Scientist: A lysine stands beside a hydrophobic patch on our target, a leucine-binding protein domain-containing protein. The target reads: MNIKMQKLLPITAAAMLCVAAASNAAADQVVKIGHVAPLTGGIAHLGKDNENGARLAVEEINAKGLTVDGQKITLQLDPQDDAADPRQATQVAQKLVDDKVVAVVGHLNSGTSIPASKIYSDAGIVQISPSATNPAYTQQGFKTTYRVVATDAQQGPALANYAKSKGIKSVAVVDDSTAYGQGLANEFEKKAKALGLNVMSHDATNDKAVDFRAILTKIKGENPDAIMYGGMDATGGPFAKQAKQLGLRAKIYAGDGVCTEKLADLAGDATDNIVCSEAGASLEKMPGGGAFKAKYEKRFGQPIQIYAPFTYDAVYIIVDAMKRANSTDPAKILAAMPATNYTGVIGKTTFDSKGDLQHGVISLYNYKSGKKSLLDEVKM

The starting 65-residue minibinder reads: MTEAEFRERFPWLNPRQVRRILAFIRRNPGISDEEVFRRVIDVYAALASGYPEESGEEEVYRRLL

The predicted pose of the binder on its target:
Amino acid sequence: MNIKMQKLLPITAAAMLCVAAASNAAADQVVKIGHVAPLTGGIAHLGKDNENGARLAVEEINAKGLTVDGQKITLQLDPQDDAADPRQATQVAQKLVDDKVVAVVGHLNSGTSIPASKIYSDAGIVQISPSATNPAYTQQGFKTTYRVVATDAQQGPALANYAKSKGIKSVAVVDDSTAYGQGLANEFEKKAKALGLNVMSHDATNDKAVDFRAILTKIKGENPDAIMYGGMDATGGPFAKQAKQLGLRAKIYAGDGVCTEKLADLAGDATDNIVCSEAGASLEKMPGGGAFKAKYEKRFGQPIQIYAPFTYDAVYIIVDAMKRANSTDPAKILAAMPATNYTGVIGKTTFDSKGDLQHGVISLYNYKSGKKSLLDEVKM
Amino acid sequence: MTEAEFRERFPWLNPRQVRRILAFIRRNPGISDEEVFRRVIDVYAALASGYPEESGEEEVYRRLL
């Protein structure tokens, strides 16, 4: 008796050949969804939050099972780091195209989403930003640009109206020279002027700045009632801290990039001088917000910053489009996007002809003892 | 490329950025759309991040255009 005959008994058993036929069963089709956010640098806490939301959705869908056109699908998240840098954003966008992703959730920043959007548009790949608020993102003539947040054309006016309602009569405006910071600051300034507020100055900084004393000394000399800051928490926190240290009395108004859980760590005692907005419903007012918060914290062991519910829903919206198209082909997914009528954690999502969220909400907050407190919601 | 066409393609650029980059494009007939895009991104990224040695916006344009 040779080795071949002894091994042949298990191998030639009909059950083992049925196992080989079972190995011939259709393997799941792997479908890649790109995710891009800053995973390094000063706002990496926001980018991790974004990725966690998308990952949670992918994990849930895979656990429940997904079939499209009779084919079992395994979703795979393809995460990329753009470092909030426009050049790196275009490089990672091209990498995602080369990786054959069917759709992209991202980018986080307007300053990275806009440059990347040309690459996705040229490839016919849908892009859903969970957080890019600059109006220009969807004004480039592309069919691939979508977002699940309100825009700065809504956020800026909401902040200006609120400032007016609190007796603010004069403002200094500062932007960080990014597409987000400029876009938000410009929309606020336009509305502030229309409301009769005295816009005393508009100065620019950058998204790497650490010393704001020159700008703040100039603004102190102007003595405005408020400062509008267009930028992210990593610079906005230190900006507010230095304003307090220099003795400025001005209230600080800012957008969603400042309105974070981490802000208290960045601004210290100056946190309570900040009024900020989010380009969506508050977590406590979201239809699925409480349940989402609980499962997010259980899964990741940390608080939500802002955008995790939006990236979570963006993944489900892509899968909804995939199901309606009955296809995993990027072009057919893209063609199904305009008909989106999806109810998720963040509420109901429908899009206009440019890919902008319809019926958006702007939430307004201040901080009390370093804790975010809802002031109002402005419906569209 | 006309100013209107350039502004439609790069709607986030401010008026100074538009003026300087469009002047560069007009000085370089035959420049590809890919190279235009790359130059726009390089200038935009440098201005957004600040210039490491000098804060001068003009130095960014001289170096990159």
């Amino acid at each position: 008796m040779n080795i071949k005959m002894q091994k042949l008994l298990p191998i030639t058993a009909a059950a083992m050949l049925c196992v080989a036929a079972a190995s011939n069963a259709a393997a799941d089709q792997v479908v890649k969804i790109g995710h891009v956010a800053p995973l390094t640098g000063g706002i990496a806490h926001l980018g991790k939050d974004n990725e966690n939301g998308a990952r949670l959705a992918v994990e849930e869908i895979n656990a429940k099972g997904l079939t499209v056109d009779g084919q079992k699908i395994t979703l795979q998240l393809d995460p990329q780091d753009d470092a909030a840098d426009p050049r790196q954003a275009t490089q990672v966008a091209q990498k995602l195209v080369d990786d054959k992703v069917v759709a992209v959730v991202g980018h986080l920043n307007s300053g990275t989403s806009i440059p990347a959007s040309k690459i996705y548009s040229d490839a016919g790949i849908v892009q859903i930003s969970p957080s890019a608020t600059n109006p220009a993102y969807t004004q480039q003539g592309f069919k691939t640009t979508y977002r699940v947040v309100a825009t700065d054309a809504q956020q800026g006016p909401a902040l200006a109206n609120y400032a007016k309602s609190k007796g603010i009569k004069s403002v200094a405006v500062v932007d960080d020279s990014t597409a987000y910071g400029q876009g938000l600051a410009n929309e606020f300034e336009k509305k502030a002027k229309a409301l009769g507020l005295n816009v005393m100055s508009h100065d620019a900084t950058n998204d790497k700045a650490v010393d704001f004393r020159a700008i703040l000394t100039k603004i102190k000399g102007e003595n405005p009632d408020a400062i509008m800051y267009g930028g992210m928490d990593a610079t906005g926190g230190p900006f507010a801290k230095q304003a307090k240290q220099l003795g400025l009395r001005a209230k600080i108004y800012a957008g969603d990039g400042v309105c974070t859980e981490k802000l208290a760590d960045l601004a210290g005692d100056a946190t309570d001088n900040i009024v900020c907005s989010e380009a969506g419903a508050s977590l406590e007012k979201m239809p699925g917000g409480g349940a989402f918060k609980a499962k997010y914290e259980k899964r990741f062991g940390q608080p939500i910053q802002i955008y995790a519910p939006f990236t979570y829903d963006a993944v489900y919206i892509i899968v909804d489009a995939m199901k309606r198209a009955n296809s995993t082909d990027p072009a057919k997914i893209l063609a199904a996007m305009p008909a989106t009528n999806y109810t998720g954690v963040i509420g109901k999502t429908t899009f206009d002809s440019k890919g902008d969220l319809q019926h958006g909400v702007i939430s307004l907050y201040n901080y009390k003892s370093g804790k975010k407190s809802l002031l109002d919601e402005v419906k569209m | 490329m006309t100013e209107a066409e350039f502004r439609e393609r790069f709607p986030w650029l401010n008026p100074r950025q538009v003026r300087r980059i469009l002047a560069f494009i007009r000085r370089n007939p035959g420049i590809s759309d890919e190279e235009v895009f790359r130059r726009v991104i390089d200038v935009y990224a440098a201005l957004a991040s600040g210039y490491p040695e000098e804060s001068g916006e003009e130095e960014v344009y001289r170096r990159l255009l």

Colleague: Every structure and binding outcome we discuss is computed, and none is measured. That lysine is target K118, and the binder meets the site mainly through its third helix.

Scientist: On that helix, binder F37 rests against target T90, P115 and K118, while L47 grazes target S177. With replacements F37W and L47F, what would you anticipate?

Colleague: A predicted improvement, making this the running best. W37 contacts target T90, K118 and I119, F47 stays peripheral, and binder E34 gains a salt bridge to K118. The larger indole may cover the patch better, though neither replacement is tested alone.

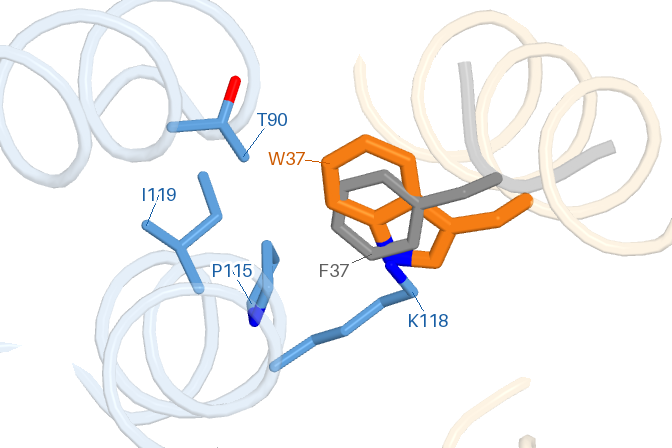
F37W near target T90, P115, K118 and I119, with the old side chain gray, the new orange and the target blue. Throughout, dashed lines are the polar contacts of just the one model drawn; the discussion ignores those that don't recur across predictions.

Scientist: Binder loop residue P11 touches target A136, F47 brushes target S177 and N206, and S49 skims target N206 through K208. What's the likely effect of P11F, F47Y and S49R?

Colleague: Likely a loss in binding. F11 adds target Q139, Y47 settles against S177, and R49 pairs with target D85. But R49 also approaches the target's positive K208, and the K118 bridge disappears, which may outweigh those gains.

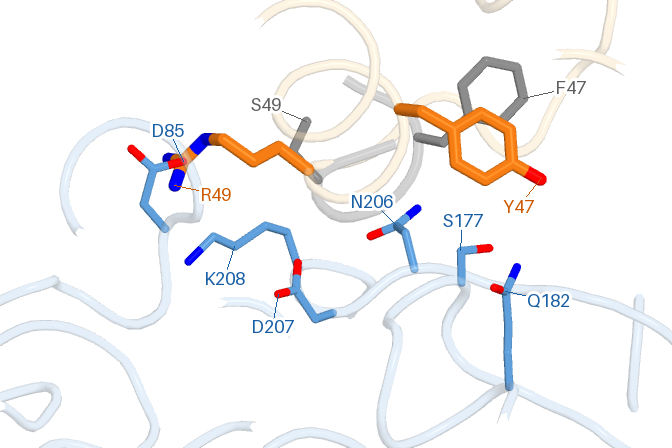
S49R and F47Y near target D85, S177 and K208.

Scientist: In helix 3, binder I41 lies against target R87 and P115, and A48 shares a backbone hydrogen bond with target D207. Does the I41Q, A48H mutant bind less or more avidly than the running best?

Colleague: Far less avidly, by prediction, with no reliable placement on the target. Glutamine probably suits that nonpolar contact poorly, and histidine may keep the backbones apart.

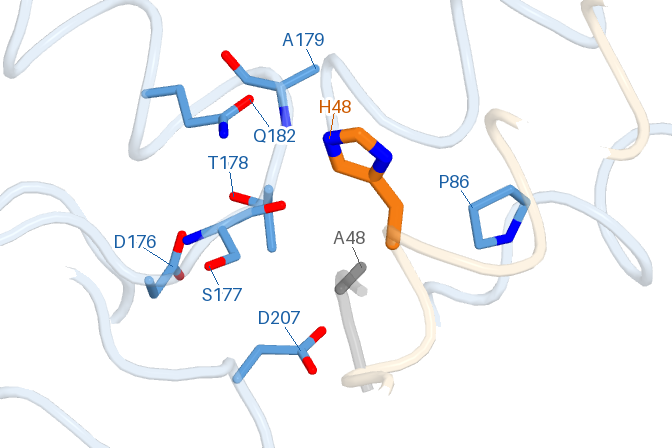
A48H near target P86, T178 and D207.

Scientist: Binder R9, in helix 1, leans on target F142, and E34 bridges to target K118. If the binder carried R9D and E34R, would binding get stronger?

Colleague: No, it is expected to weaken. Neither new residue keeps a steady contact. Aspartate may be too short to reach F142, and arginine cannot supply the negative partner for K118.

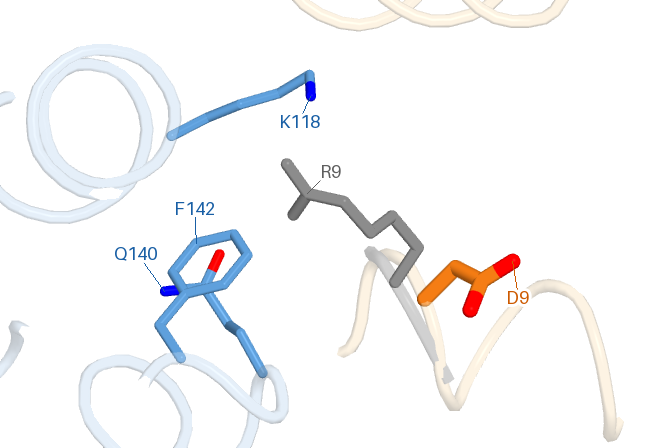
R9D near target K118, Q140 and F142.

Scientist: Binder D42 only brushes target R87, as F47 does target S177 and N206. Does the D42G, F47P mutant hold on as well as before?

Colleague: No, it is predicted to hold far less well, and no dependable complex emerges. Since the old contacts are slight, I suspect damage to helix 3: glycine loosens helices, and proline interrupts their hydrogen bonding.

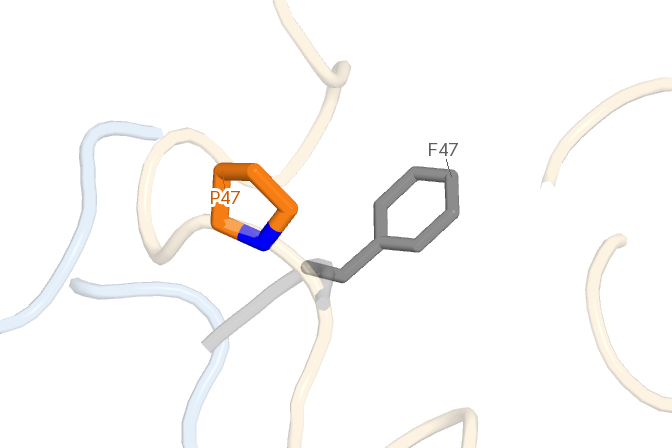
F47P, with the mutant laid onto the earlier design's pose.

Scientist: Binder P11 still touches target A136, and E34 pairs with target K118. Do P11S and E34D improve complementarity?

Colleague: Yes, predicted binding improves greatly, and this becomes the running best. S11 only grazes A136, D34 keeps the bridge, and binder A48 regains a starting contact with target T178. A shorter acid or a freer loop might seat the helix better, but these modest contact changes don't explain so large a gain.

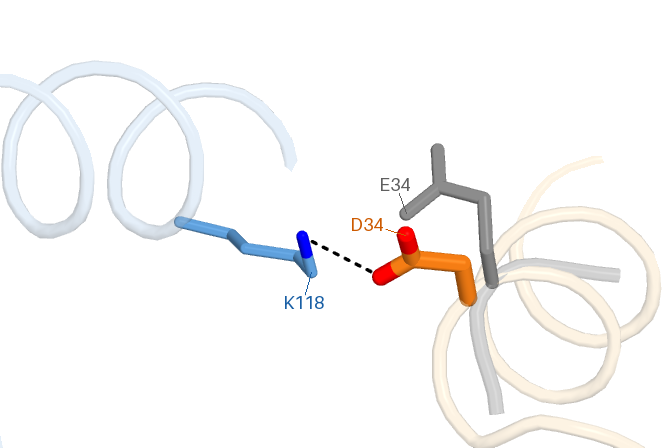
E34D beside target K118.

Scientist: Binder I41 now contacts target P86, R87 and P115. Binder Y44 sits among target P86, G111, T178 and A179, hydrogen bonding to the A179 backbone, while A48 meets T178 and D207. What would you anticipate from I41M, Y44L and A48R?

Colleague: A steep predicted decline, with no trustworthy bound arrangement. Leucine lacks tyrosine's ring and hydroxyl, and arginine may crowd alanine's place, though the three effects can't be separated.

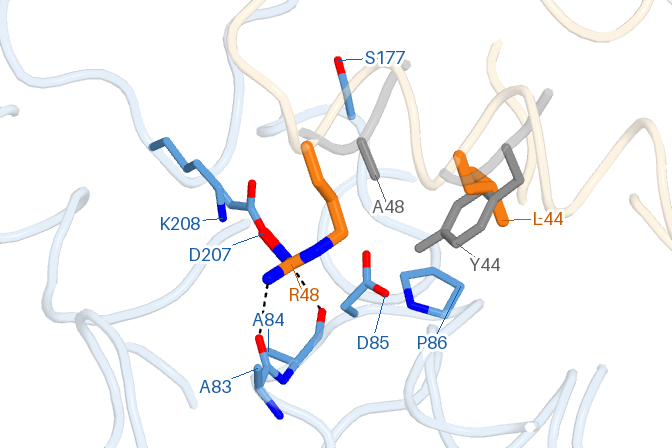
A48R and Y44L near target D85, P86, S177 and D207.

Scientist: Binder I41 has those same partners, and D42 now forms a salt bridge with target R87. What's the likely effect of I41P and D42Y?

Colleague: Likely a large loss. The binder shifts, P41 has no steady partner, and Y42 just reaches target I114. Binder D34 loses K118, and W37 loses T90 and I119. Proline plausibly distorts the helix carrying them all.

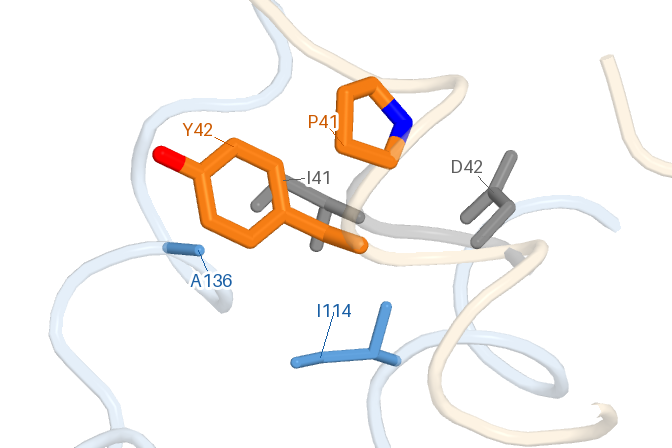
I41P and D42Y near target I114 and A136, with the binders overlaid.

Scientist: Binder A45 nestles against target P86 and R87, and F47 skims target S177 and N206. Is the A45E, F47K mutant less or more avid?

Colleague: Much less avid in the predictions, which cannot place it with confidence. Glutamate might seem a partner for R87, but there may be room only for alanine. F47K could contribute too.

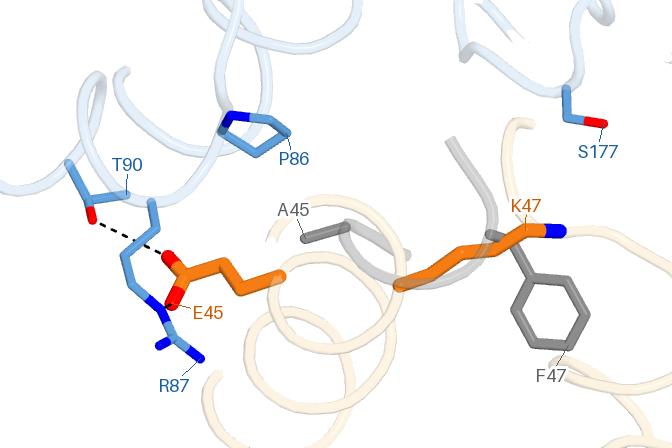
A45E and F47K near target P86, R87, T90 and S177.

Scientist: Binder loop residue W12 covers target I114 and A136, and Y44 bonds to target A179. Would W12F with Y44W strengthen binding?

Colleague: No, modelled binding weakens sharply. F12 keeps both partners. W44 touches target G111, P115 and A179 without the hydrogen bond, and binder A48 loses T178 and D207. In this pose, the bulkier ring may lift the helix's end away.

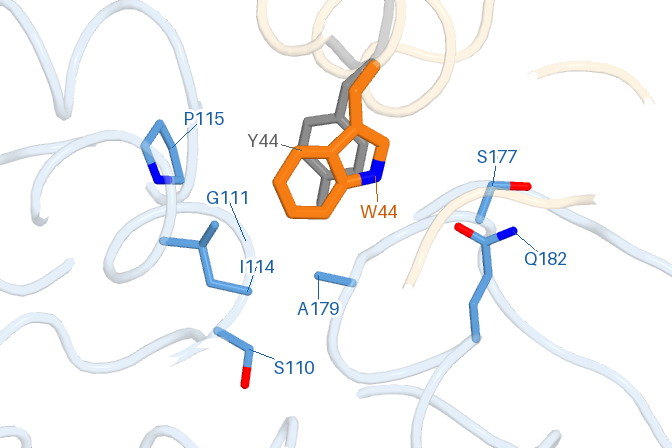
Y44W near target G111, P115 and A179.

Scientist: Binder E8, in helix 1, grazes target Q139, D42 pairs with target R87, and P52, in helix 4, has no steady contact. Does the E8R, D42N, P52A mutant hold on as well?

Colleague: Yes, and it is predicted to hold better, becoming the running best. R8 hydrogen bonds to the backbone of target Q140, binder R9 also meets Q140, and binder E53 bonds to target N206. These additions may outweigh N42 giving up the salt bridge and binder D34 nearing the target's negative D122. No single replacement can take the credit.

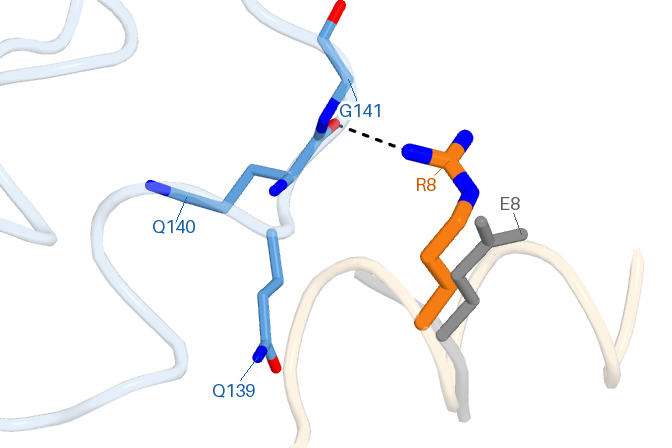
E8R near target Q139, Q140 and G141.

Scientist: Binder R8 and Y44 bond to the target backbone at Q140 and A179, respectively. Do R8K and Y44K improve complementarity?

Colleague: No, computed binding worsens greatly, and the binder sits differently. K8 has no lasting contact, while K44 touches target I114 and bonds to Q140. A flexible, charged chain probably fills tyrosine's niche poorly.

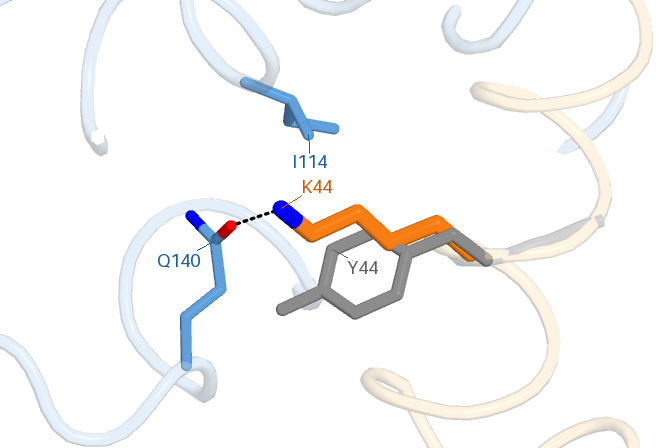
Y44K near target I114 and Q140, with the binders overlaid.

Scientist: Binder R9 contacts target Q140 and F142, W37 covers target T90, K118 and I119, and Y44 occupies its niche by A179. What would you anticipate from R9L, W37Y and Y44W?

Colleague: Essentially no predicted change, so the running best stays. The pose differs, however: L9 has no steady partner, Y37 moves to target P86 and R87, and W44 rests on and bonds to Q140. This alternative fit may compensate, so it doesn't show that tryptophan suits the original niche.

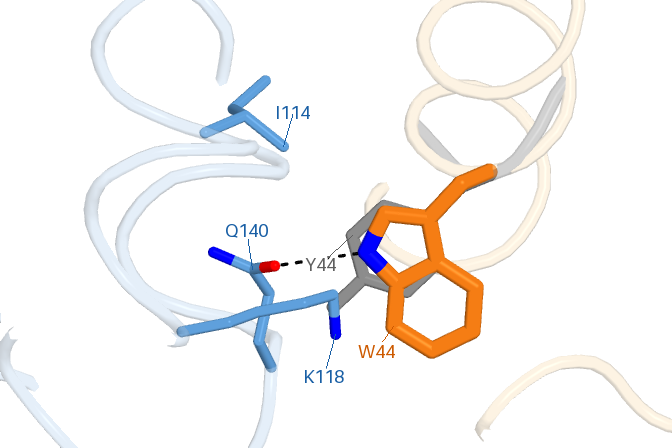
Y44W near target I114, K118 and Q140, with the binders overlaid.

Scientist: Binder D34 bridges to target K118 near D122, and A48 meets target T178 and D207. What's the likely effect of D34E and A48Y?

Colleague: Likely a large loss. E34 keeps the same neighbours. Y48 contacts target A84 through P86, D207 and K208, hydrogen bonding to A84 and K208. Yet the backbone bond to D207 goes, and binder I41 and A45 lose P86. Tyrosine may prop the helix away despite its own new contacts.

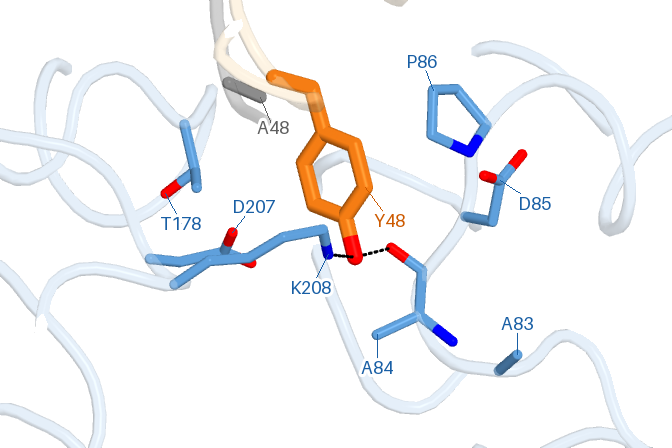
A48Y near target A84, P86, D207 and K208.

Scientist: Binder R8 bonds to target Q140, W12 covers target I114 and A136, and W37 spans target T90, K118 and I119. Does the R8E, W12F, W37Y mutant bind less or more avidly?

Colleague: Far less avidly, by prediction. E8 merely brushes target Q139, F12 trades A136 for A179, and Y37 touches K118 and P115, bonding to the latter's backbone. Smaller rings and the missing Q140 bond may each cost something.

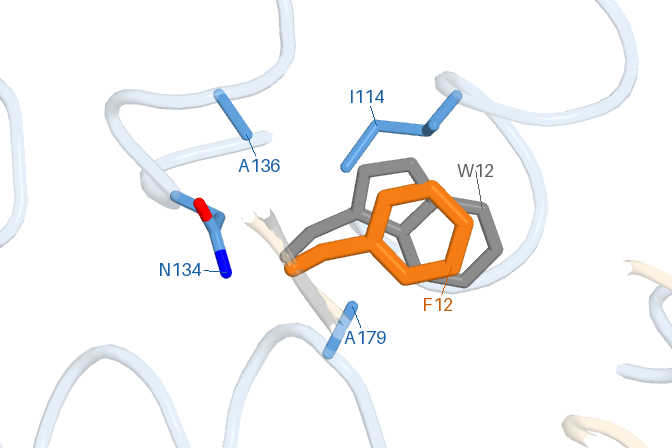
W12F near target I114, A136 and A179.

Scientist: Which design is best overall?

Colleague: The one carrying E8R, P11S, E34D, F37W, D42N, L47F and P52A. It is predicted to bind far better than the start, with a confidently modelled interface: MTEAEFRRRFSWLNPRQVRRILAFIRRNPGISDDEVWRRVINVYAAFASGYAEESGEEEVYRRLL

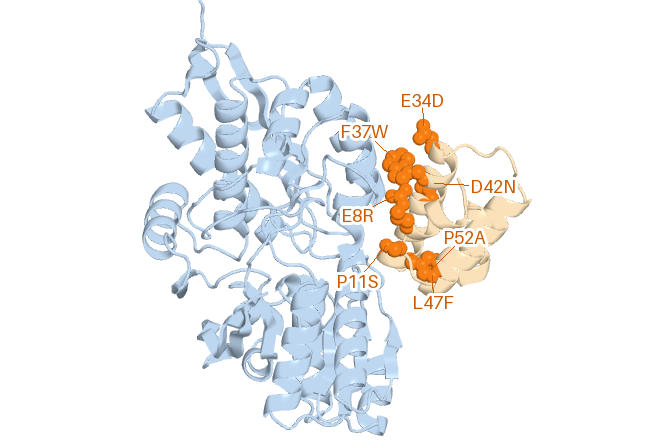
The final complex, with the target pale blue, the binder pale orange and the changed side chains as orange spheres.

Scientist: So what does this target want from a binder?

Colleague: The predictions favor an intact third helix with large side chains followed by small ones. Binder W37 covers target T90, K118 and I119, hydrophobic I41 meets P86, R87 and P115, and Y44 supplies a ring and a hydrogen bond to A179. Alanines at binder positions 45 and 48 appear to allow a close approach to target P86 and D207.

Around that core, they favor a binder acid at 34, probably aspartate, for target K118, tryptophan at 12 for I114 and A136, and arginines at 8 and 9 for the Q140 loop. They argue against proline or glycine within helix 3, bulk at 45 or 48, a polar residue at 41, nonaromatic residues at 44 and a positive charge at 34. Since the replacements come in groups, each preference remains an inference.